# Shaping a minibinder for a MarR family regulator

The target is a MarR family DNA-binding transcriptional regulator from Halolactibacillus: MNPEVCDKLFIEEVIDMAKDQLKLDNQICFPLYAATREMTKRYQPLLKELDVTYPQYLVLLVLWEEGMITVKALGKRLYLDSGTLTPMLKRMEERGILTRRRSTEDERVVEVELTALGKEKEHLAEEIPMKFIEGTKLSEEEYHQLKAILAKLMQETQ

The starting design is a 78-residue minibinder: DYEYRYFEEYFELAVDVIEYKMRRASRRQRRRYRAYLRRAERIARAAAGATNDDELFDYANDLFELIFDVQSFARQND

Predicted starting complex, target first:
């Protein structure tokens, strides 16, 4: 075999190997970002009857599950600090969805609780998770696998 | 119109978050929060020209991302 031909074949293979790592289709961060924006956008029309934004919907999800919760604990569930969450909760309170009050045990602690209006919105939301999942192409197994992977990624960055 | 009102709620939320954090910020940090306000206003001007609901929802996502950017800046400077 001609040494020049052999060298050219090796160089082309090395170039191809290096380029595989730099191909867009082999990246993880960008498709995760793109998927996040697309999935959040799909929620927005589903929230029409609730008359809330997606982050406000996330607040409702936690409160429907927990009942009363502190602002600090709510923020931990949502990856939002109190300075971000407080204005959001104030807007929801002004709309009559929830109330905020200081704890009787520690006045530095603020507690959040749904009003009757906020509780009634749960009925309106019952079909939203199913309609959202129907809009994806994920199997039930893939859905659970994705949740586990995301939880692992979030633990590494906390 | 639900779609535009949905966007407007995101815009008002972003402004409220920025102003809340700015009131508690040092004089030096407030310059950065004003830049975030201008970014929110640019997104709102772009949304006023949106031709369909998909564009409005993309701009709403831009405001949601802005809220996280503001939170990240606040954490690094607190």
């Amino acid at each position: 075999m001609n040494p020049e031909v052999c060298d050219k074949l090796f160089i082309e293979e090395v170039i191809d190997m290096a380029k595989d790592q730099l191909k867009l289709d082999n990246q993880i961060c960008f498709p995760l970002y793109a998927a996040t924006r697309e999935m959040t956008k799909r929620y927005q029309p589903l929230l029409k009857e609730l008359d809330v934004t997606y982050p406000q919907y996330l607040v409702l999800l936690v409160l429907w599950e927990e009942g009363m919760i502190t602002v600090k604990a709510l923020g931990k569930r949502l990856y939002l600090d109190s300075g971000t969450l407080t204005p959001m909760l104030k807007r929801m309170e002004e709309r009559g969805i929830l109330t905020r009050r200081r704890s009787t045990e520690d006045e530095r602690v603020v507690e959040v609780e749904l009003t009757a209006l906020g509780k009634e919105k749960e009925h309106l939301a019952e079909e939203i998770p199913m309609k959202f999942i129907e809009g994806t192409k994920l199997s039930e197994e893939e859905y659970h696998q994705l949740k586990a992977i995301l939880a692992k990624l979030m633990q590494e960055t906390q | 119109d639900y779609e535009y009102r949905y966007f407007e709620e995101y815009f008002e939320l972003a402004v409220d978050v920025i102003e809340y954090k700015m009131r508690r910020a040092s004089r030096r940090q407030r310059r950065r929060y004003r830049a975030y306000l201008r970014r929110a206003e640019r997104i709102a001007r772009a949304a006023a020209g949106a031709t369909n609901d998909d564009e409005l929802f993309d701009y709403a996502n831009d405001l949601f991302e802005l809220i996280f950017d503001v939170q990240s800046f606040a954490r690094q400077n607190d």

The site is mostly helical. One stretch of the target runs from Arg37 to Lys48, a loop at Asp51 to Thr53 leads into Tyr54, Pro55 and Gln56, and another loop carrying Leu80 and Asp81 leads into the helix bearing Thr84, Met88 and Arg91. The binder meets this surface with helices 1 and 3.

Every structure and binding outcome here comes from computation rather than experiment. Each variant is built on the running best and compared with it.

## Helix 3 and the target's Lys41

The mutation p.Asp54Glu is likely a wash. Either acid at this helix 3 position packs against the target's Lys41 and forms a salt bridge with it, so the extra methylene seems to add nothing.

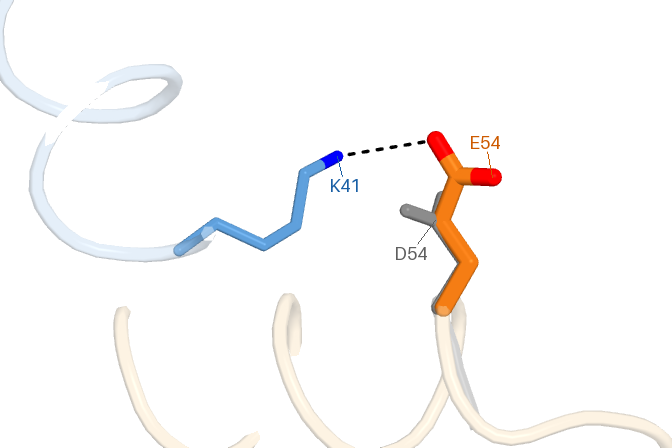
Binder p.Asp54Glu beside target Lys41, with the old side chain in gray, the new one in orange and target residues in blue. Only one of the repeated predictions is pictured each time, with dashes for its possible hydrogen bonds; some don't hold up in repeat predictions, and the text doesn't count them.

All told, the p.Glu12Ala + p.Asn61Asp + p.Arg75His variant is predicted to bind the target no differently. Ala12 on helix 1 largely lets go of the target's Arg91, and His75 rests against Asp81 without the arginine's salt bridge. Asp61 trades the target's Arg37 for hydrogen bonds to Thr40, Gln44 and the Lys41 backbone. Gains and losses may cancel, and the starting design stays in place.

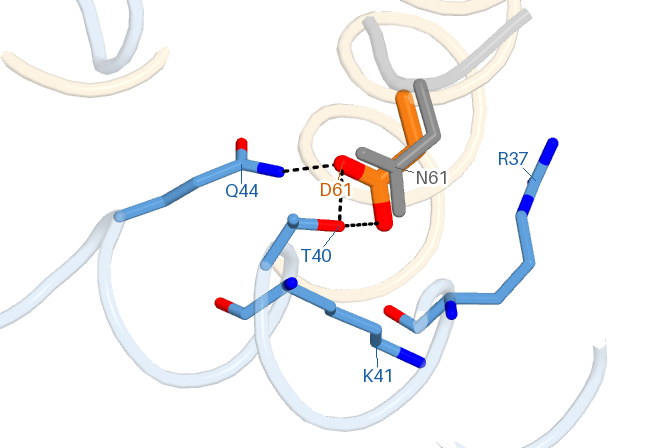
Binder p.Asn61Asp with target Arg37, Thr40, Lys41 and Gln44.

## The middle of helix 1

If p.Leu13Glu is engineered into this binder, the target is expected to find it a tighter partner. Leu13 packs against the target's Met88 and Arg91. Glu13 keeps the Met88 contact and adds hydrogen bonds to Thr53 and Gln56, which suggests that a carboxylate satisfies polar groups that leucine cannot. Contacts also shift near the start of the helix, where the binder's Tyr6 gains a hydrogen bond to Gln44 and Arg5 loses its salt bridge to Asp51. This becomes the running best.

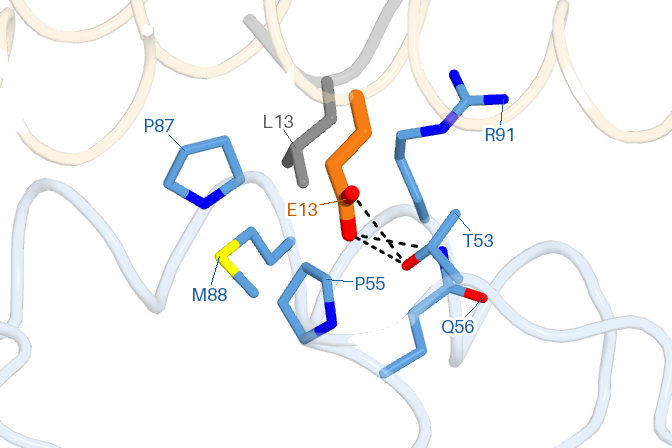
Binder p.Leu13Glu with target Thr53, Pro55, Gln56, Pro87, Met88 and Arg91.

Binding-wise, the p.Lys21Tyr variant is modelled as unchanged. Tyrosine gives up lysine's salt bridge to the target's Asp81, but still hydrogen-bonds to Thr84 and adds packing against Gly83. It looks like an even trade, and Lys21 stays.

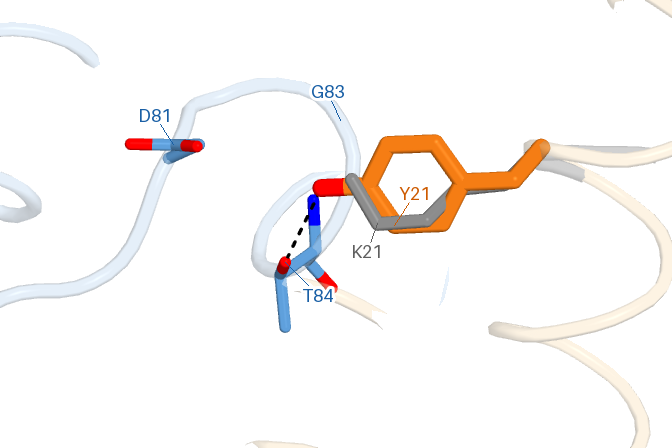
Binder p.Lys21Tyr with target Asp81, Gly83 and Thr84.

## Helix 3 along Lys41 and Gln44

Tried now alongside Glu13, p.Asp54Glu is likely a wash. The salt bridge and packing with the target's Lys41 again survive the change in length.

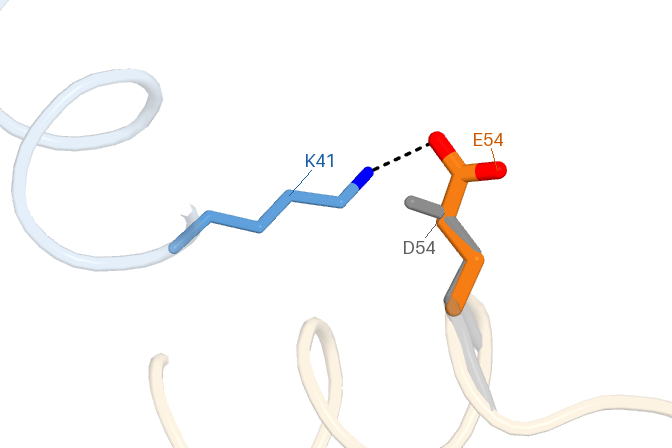
Binder p.Asp54Glu next to target Lys41.

All told, the p.Ala60Glu variant is computed to bind about as well as the running best. Like alanine, glutamate only grazes the target's Gln44, and the binder's Tyr6 loses its hydrogen bond to that residue. Neither this mutation nor the previous one is kept.

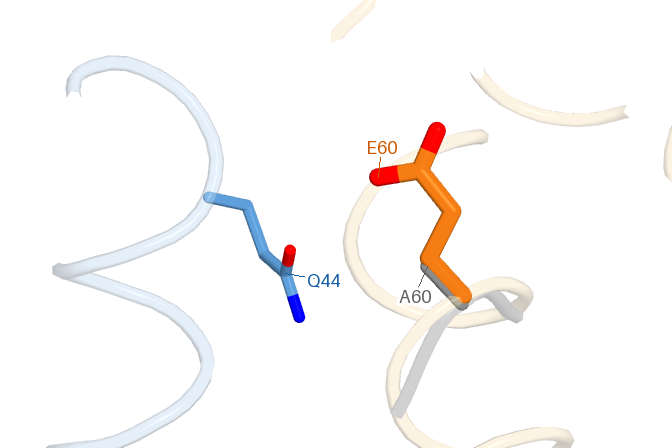
Binder p.Ala60Glu near target Gln44.

## Around the target's Asp51 to Pro55

With p.Glu9Met + p.Phe64Leu engineered in, the target should find the binder a tighter partner, according to the prediction. Glu9 on helix 1 hydrogen-bonds to the target's Gln56 and forms salt bridges with Arg91 and Arg95. Met9 drops these and lies along Asp51, Val52 and Thr53. On helix 3, Leu64 keeps phenylalanine's contacts with Tyr54 and Pro55 and adds Thr40.

Snug nonpolar packing may be worth more here than exposed salt bridges, which compete with water. Neither mutation is tested alone, so both carry forward with shared credit.

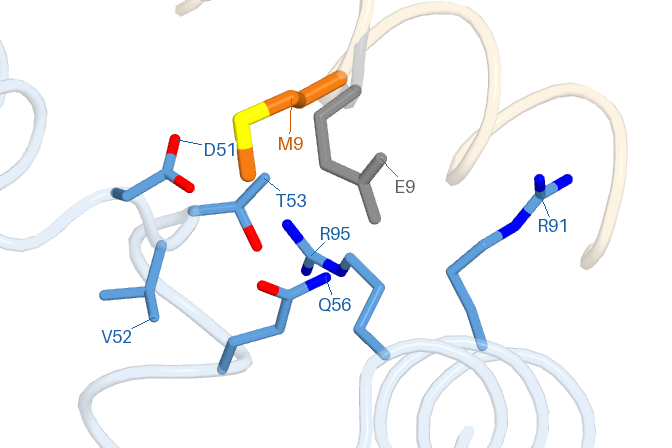
Binder p.Glu9Met with target Asp51, Val52, Thr53, Gln56, Arg91 and Arg95.

Binding-wise, the p.Phe57Asp + p.Glu65Pro variant is predicted to be unchanged. Asp57 exchanges packing on the target's Pro45 for a salt bridge to Lys48. Pro65 touches Arg37 but loses glutamate's salt bridge to it and the hydrogen bond to Tyr33. Proline also tends to strain a helix, yet no net cost shows. The pair is set aside.

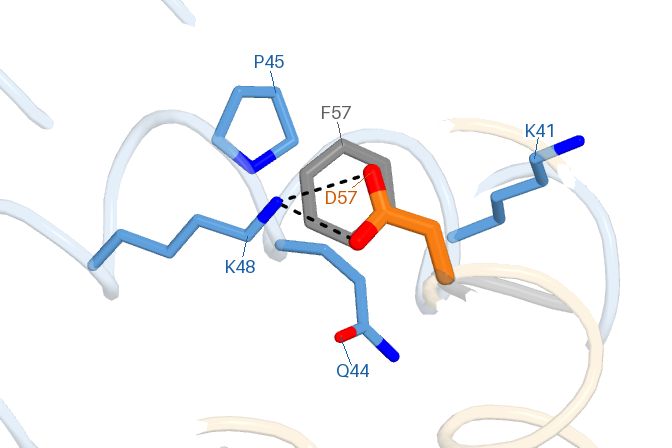
Binder p.Phe57Asp with target Lys41, Gln44, Pro45 and Lys48.

## Both helices near Thr84

The combination p.Val17Ile + p.Glu65His + p.Gln71Asp is likely an improvement. Ile17 meets the same target residues as valine (Thr84, Pro87 and Met88), and its extra carbon may fill the space better. His65 leaves Tyr33 and gives up the Arg37 salt bridge, packing on Arg37 and hydrogen-bonding to Thr40 instead. Asp71 keeps glutamine's hydrogen bonds to Thr84 and the Asp81 backbone, but loses the one to the Tyr79 backbone.

Nearby, the binder's Phe68 picks up the target's Tyr54. The gain cannot be assigned to any one mutation, and all three enter the running best.

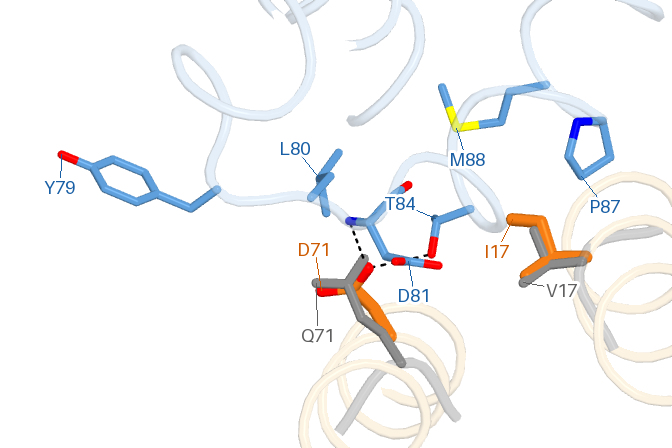
Binder p.Gln71Asp and p.Val17Ile with target Tyr79, Leu80, Asp81, Thr84, Pro87 and Met88.

## The Thr53 to Arg91 patch

All told, the p.Glu13Asp + p.Asp16Pro + p.Leu64Phe variant is predicted to bind the target more weakly. Asp13 still hydrogen-bonds to the target's Thr53 and Gln56 and gains a salt bridge to Arg91, but stops packing on Thr53. Pro16 loses aspartate's own Arg91 salt bridge and removes a backbone hydrogen-bond donor from the middle of helix 1. Phe64 touches the same residues as leucine, while the binder's Phe68 loses Tyr54. Any of these could contribute, and the variant is dropped.

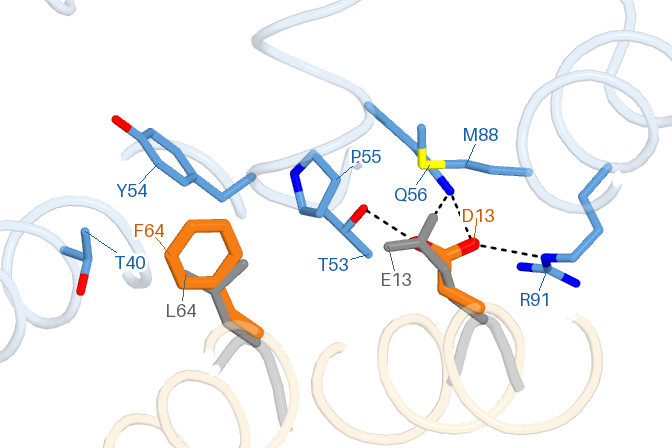
Binder p.Glu13Asp and p.Leu64Phe with target Thr40, Thr53, Tyr54, Pro55, Gln56, Met88 and Arg91.

## The edges of the site

Given p.Tyr6Ala + p.Tyr20Phe + p.Asp78Pro, the target is expected to find the binder an unchanged partner. Ala6 abandons tyrosine's contacts with the target's Gln44, Leu47, Lys48 and Val52, though new polar contacts from the binder's Tyr2 and Arg5 may compensate. Phe20 covers Gly83, Thr86 and Pro87 just as tyrosine does. At the binder's tail, Pro78 removes a negative charge near the target's Asp81. None is kept.

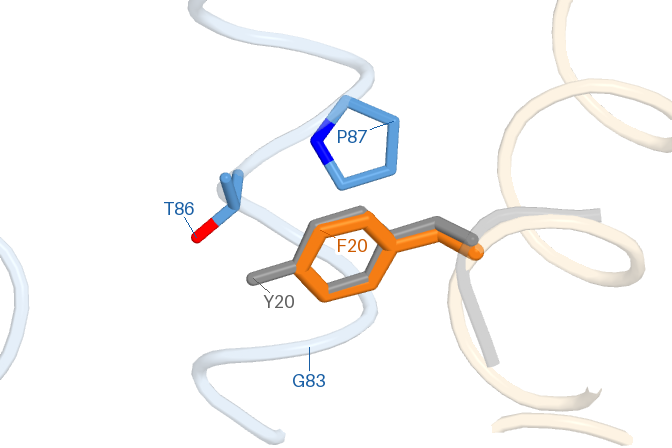
Binder p.Tyr20Phe with target Gly83, Thr86 and Pro87.

Binding-wise, p.Phe57Asn is modelled as making no real difference. Phenylalanine lies across the target's Gln44, Pro45 and Lys48, whereas asparagine packs only on Gln44 and hydrogen-bonds to Lys48. The ring appears dispensable, though Phe57 remains.

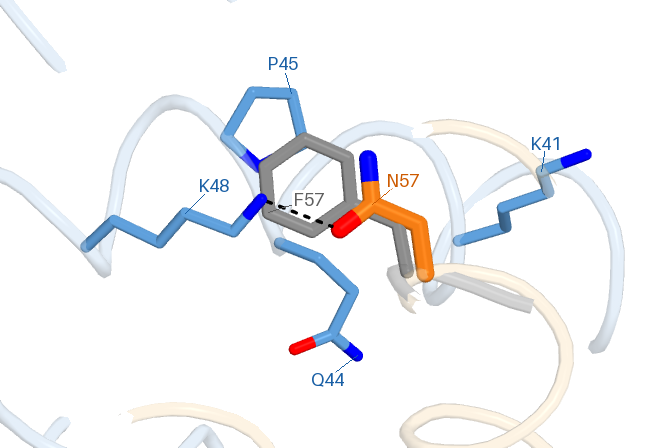
Binder p.Phe57Asn with target Lys41, Gln44, Pro45 and Lys48.

## Between Pro55 and Thr84

The mutation p.Ile67Leu is likely a wash. Isoleucine on helix 3 only brushes the target's Thr84, and leucine only brushes Thr84 and Pro55. With so little contact, branching probably matters little, and Ile67 stays.

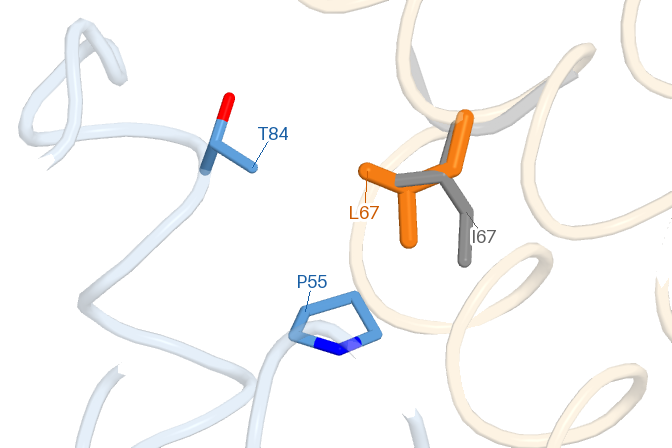
Binder p.Ile67Leu near target Pro55 and Thr84.

All told, the p.Glu13Tyr + p.Asp16Glu + p.Phe57His variant is predicted to bind far more weakly. Tyr13 finds no stable contact, forfeiting the hydrogen bonds to the target's Thr53 and Gln56 and the packing on Met88. Glu16 preserves the Arg91 salt bridge, and His57 still packs on Gln44 and Pro45, swapping Lys48 for Lys41. Position 13 is the main suspect, given the earlier gain from glutamate alone, but this variant does not isolate it. The running best stands.

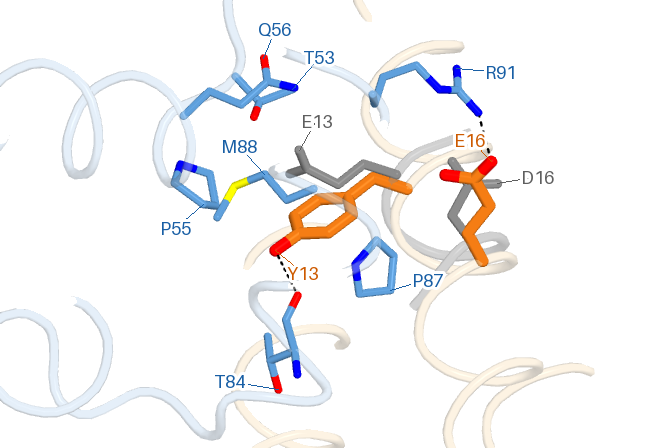
Binder p.Glu13Tyr and p.Asp16Glu with target Thr53, Pro55, Gln56, Thr84, Pro87, Met88 and Arg91.

## Near Leu80 and Lys48

If p.Phe68Tyr is engineered into helix 3, the target will probably find the binder an unchanged partner. The ring keeps the target's Leu80 but loses Tyr54, and the hydroxyl gains no hydrogen bond to the target. Phe68 is retained.

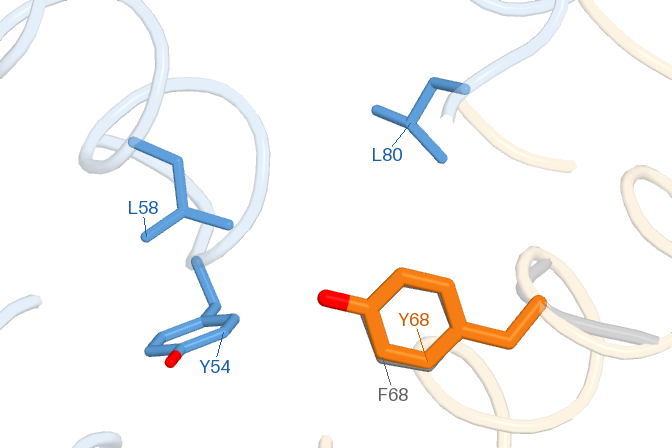
Binder p.Phe68Tyr with target Tyr54, Leu58 and Leu80.

Binding-wise, the p.Tyr2His + p.Arg24Gln + p.Asp78Glu variant is predicted to be unchanged. His2 packs on the target's Lys48 as tyrosine does, neither residue at binder position 24 holds a lasting contact, and Glu78 leaves a negative charge near the target's Asp81. These mutations are left out.

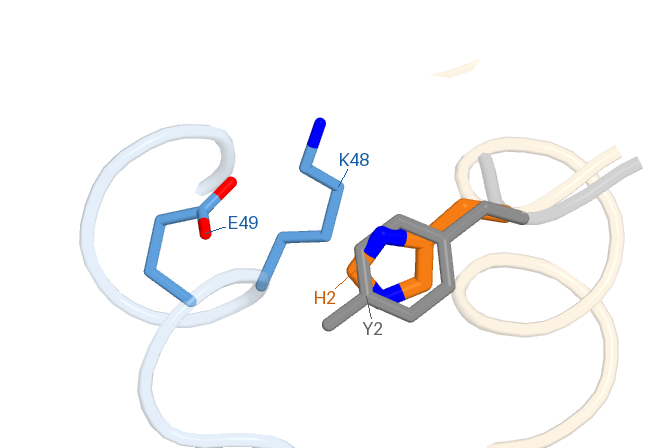
Binder p.Tyr2His with target Lys48 and Glu49.

## What this target wants

The overall best carries p.Glu9Met + p.Leu13Glu + p.Val17Ile + p.Phe64Leu + p.Glu65His + p.Gln71Asp. It is predicted to bind far better than the starting design, with a confidently modelled interface.

Its sequence is: DYEYRYFEMYFEEAVDIIEYKMRRASRRQRRRYRAYLRRAERIARAAAGATNDDELFDYANDLLHLIFDVDSFARQND

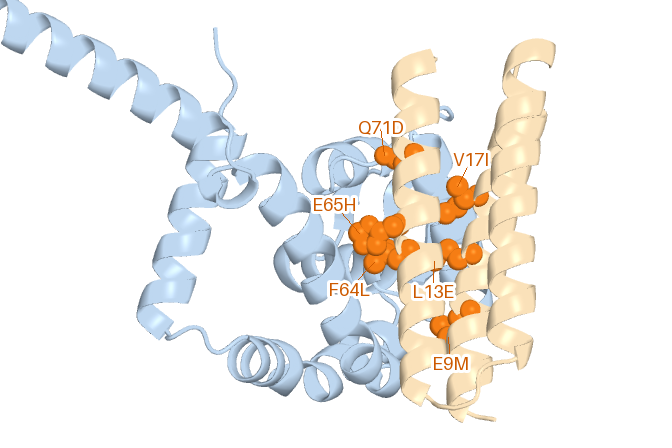
The final complex, with the target in pale blue, the binder in pale orange and side chains that differ from the start as orange spheres.

The predictions most clearly favor glutamate at binder position 13, reaching the target's Thr53 and Gln56 while packing on Met88. Around it they favor aliphatic side chains: Met9 along the Asp51 to Thr53 loop, Ile17 over Thr84, Pro87 and Met88, and Leu64 against Thr40, Tyr54 and Pro55. Polar His65 and Asp71 supply hydrogen bonds to Thr40 and Thr84. Support for these five comes only from combinations.

The favored design also keeps binder acids at 16, 54, 58 and 62 facing the target's Arg91, Lys41 and Arg37, and rings at 20 and 68 on Pro87 and Leu80. Binder positions 21, 54, 57, 60, 67 and 68 tolerate the single substitutions tried, with no predicted gain. The changes to avoid are those found in the variants predicted to be weaker, above all a bulky aromatic at 13 and, less certainly, a shorter acid there, proline at 16 or a return to phenylalanine at 64.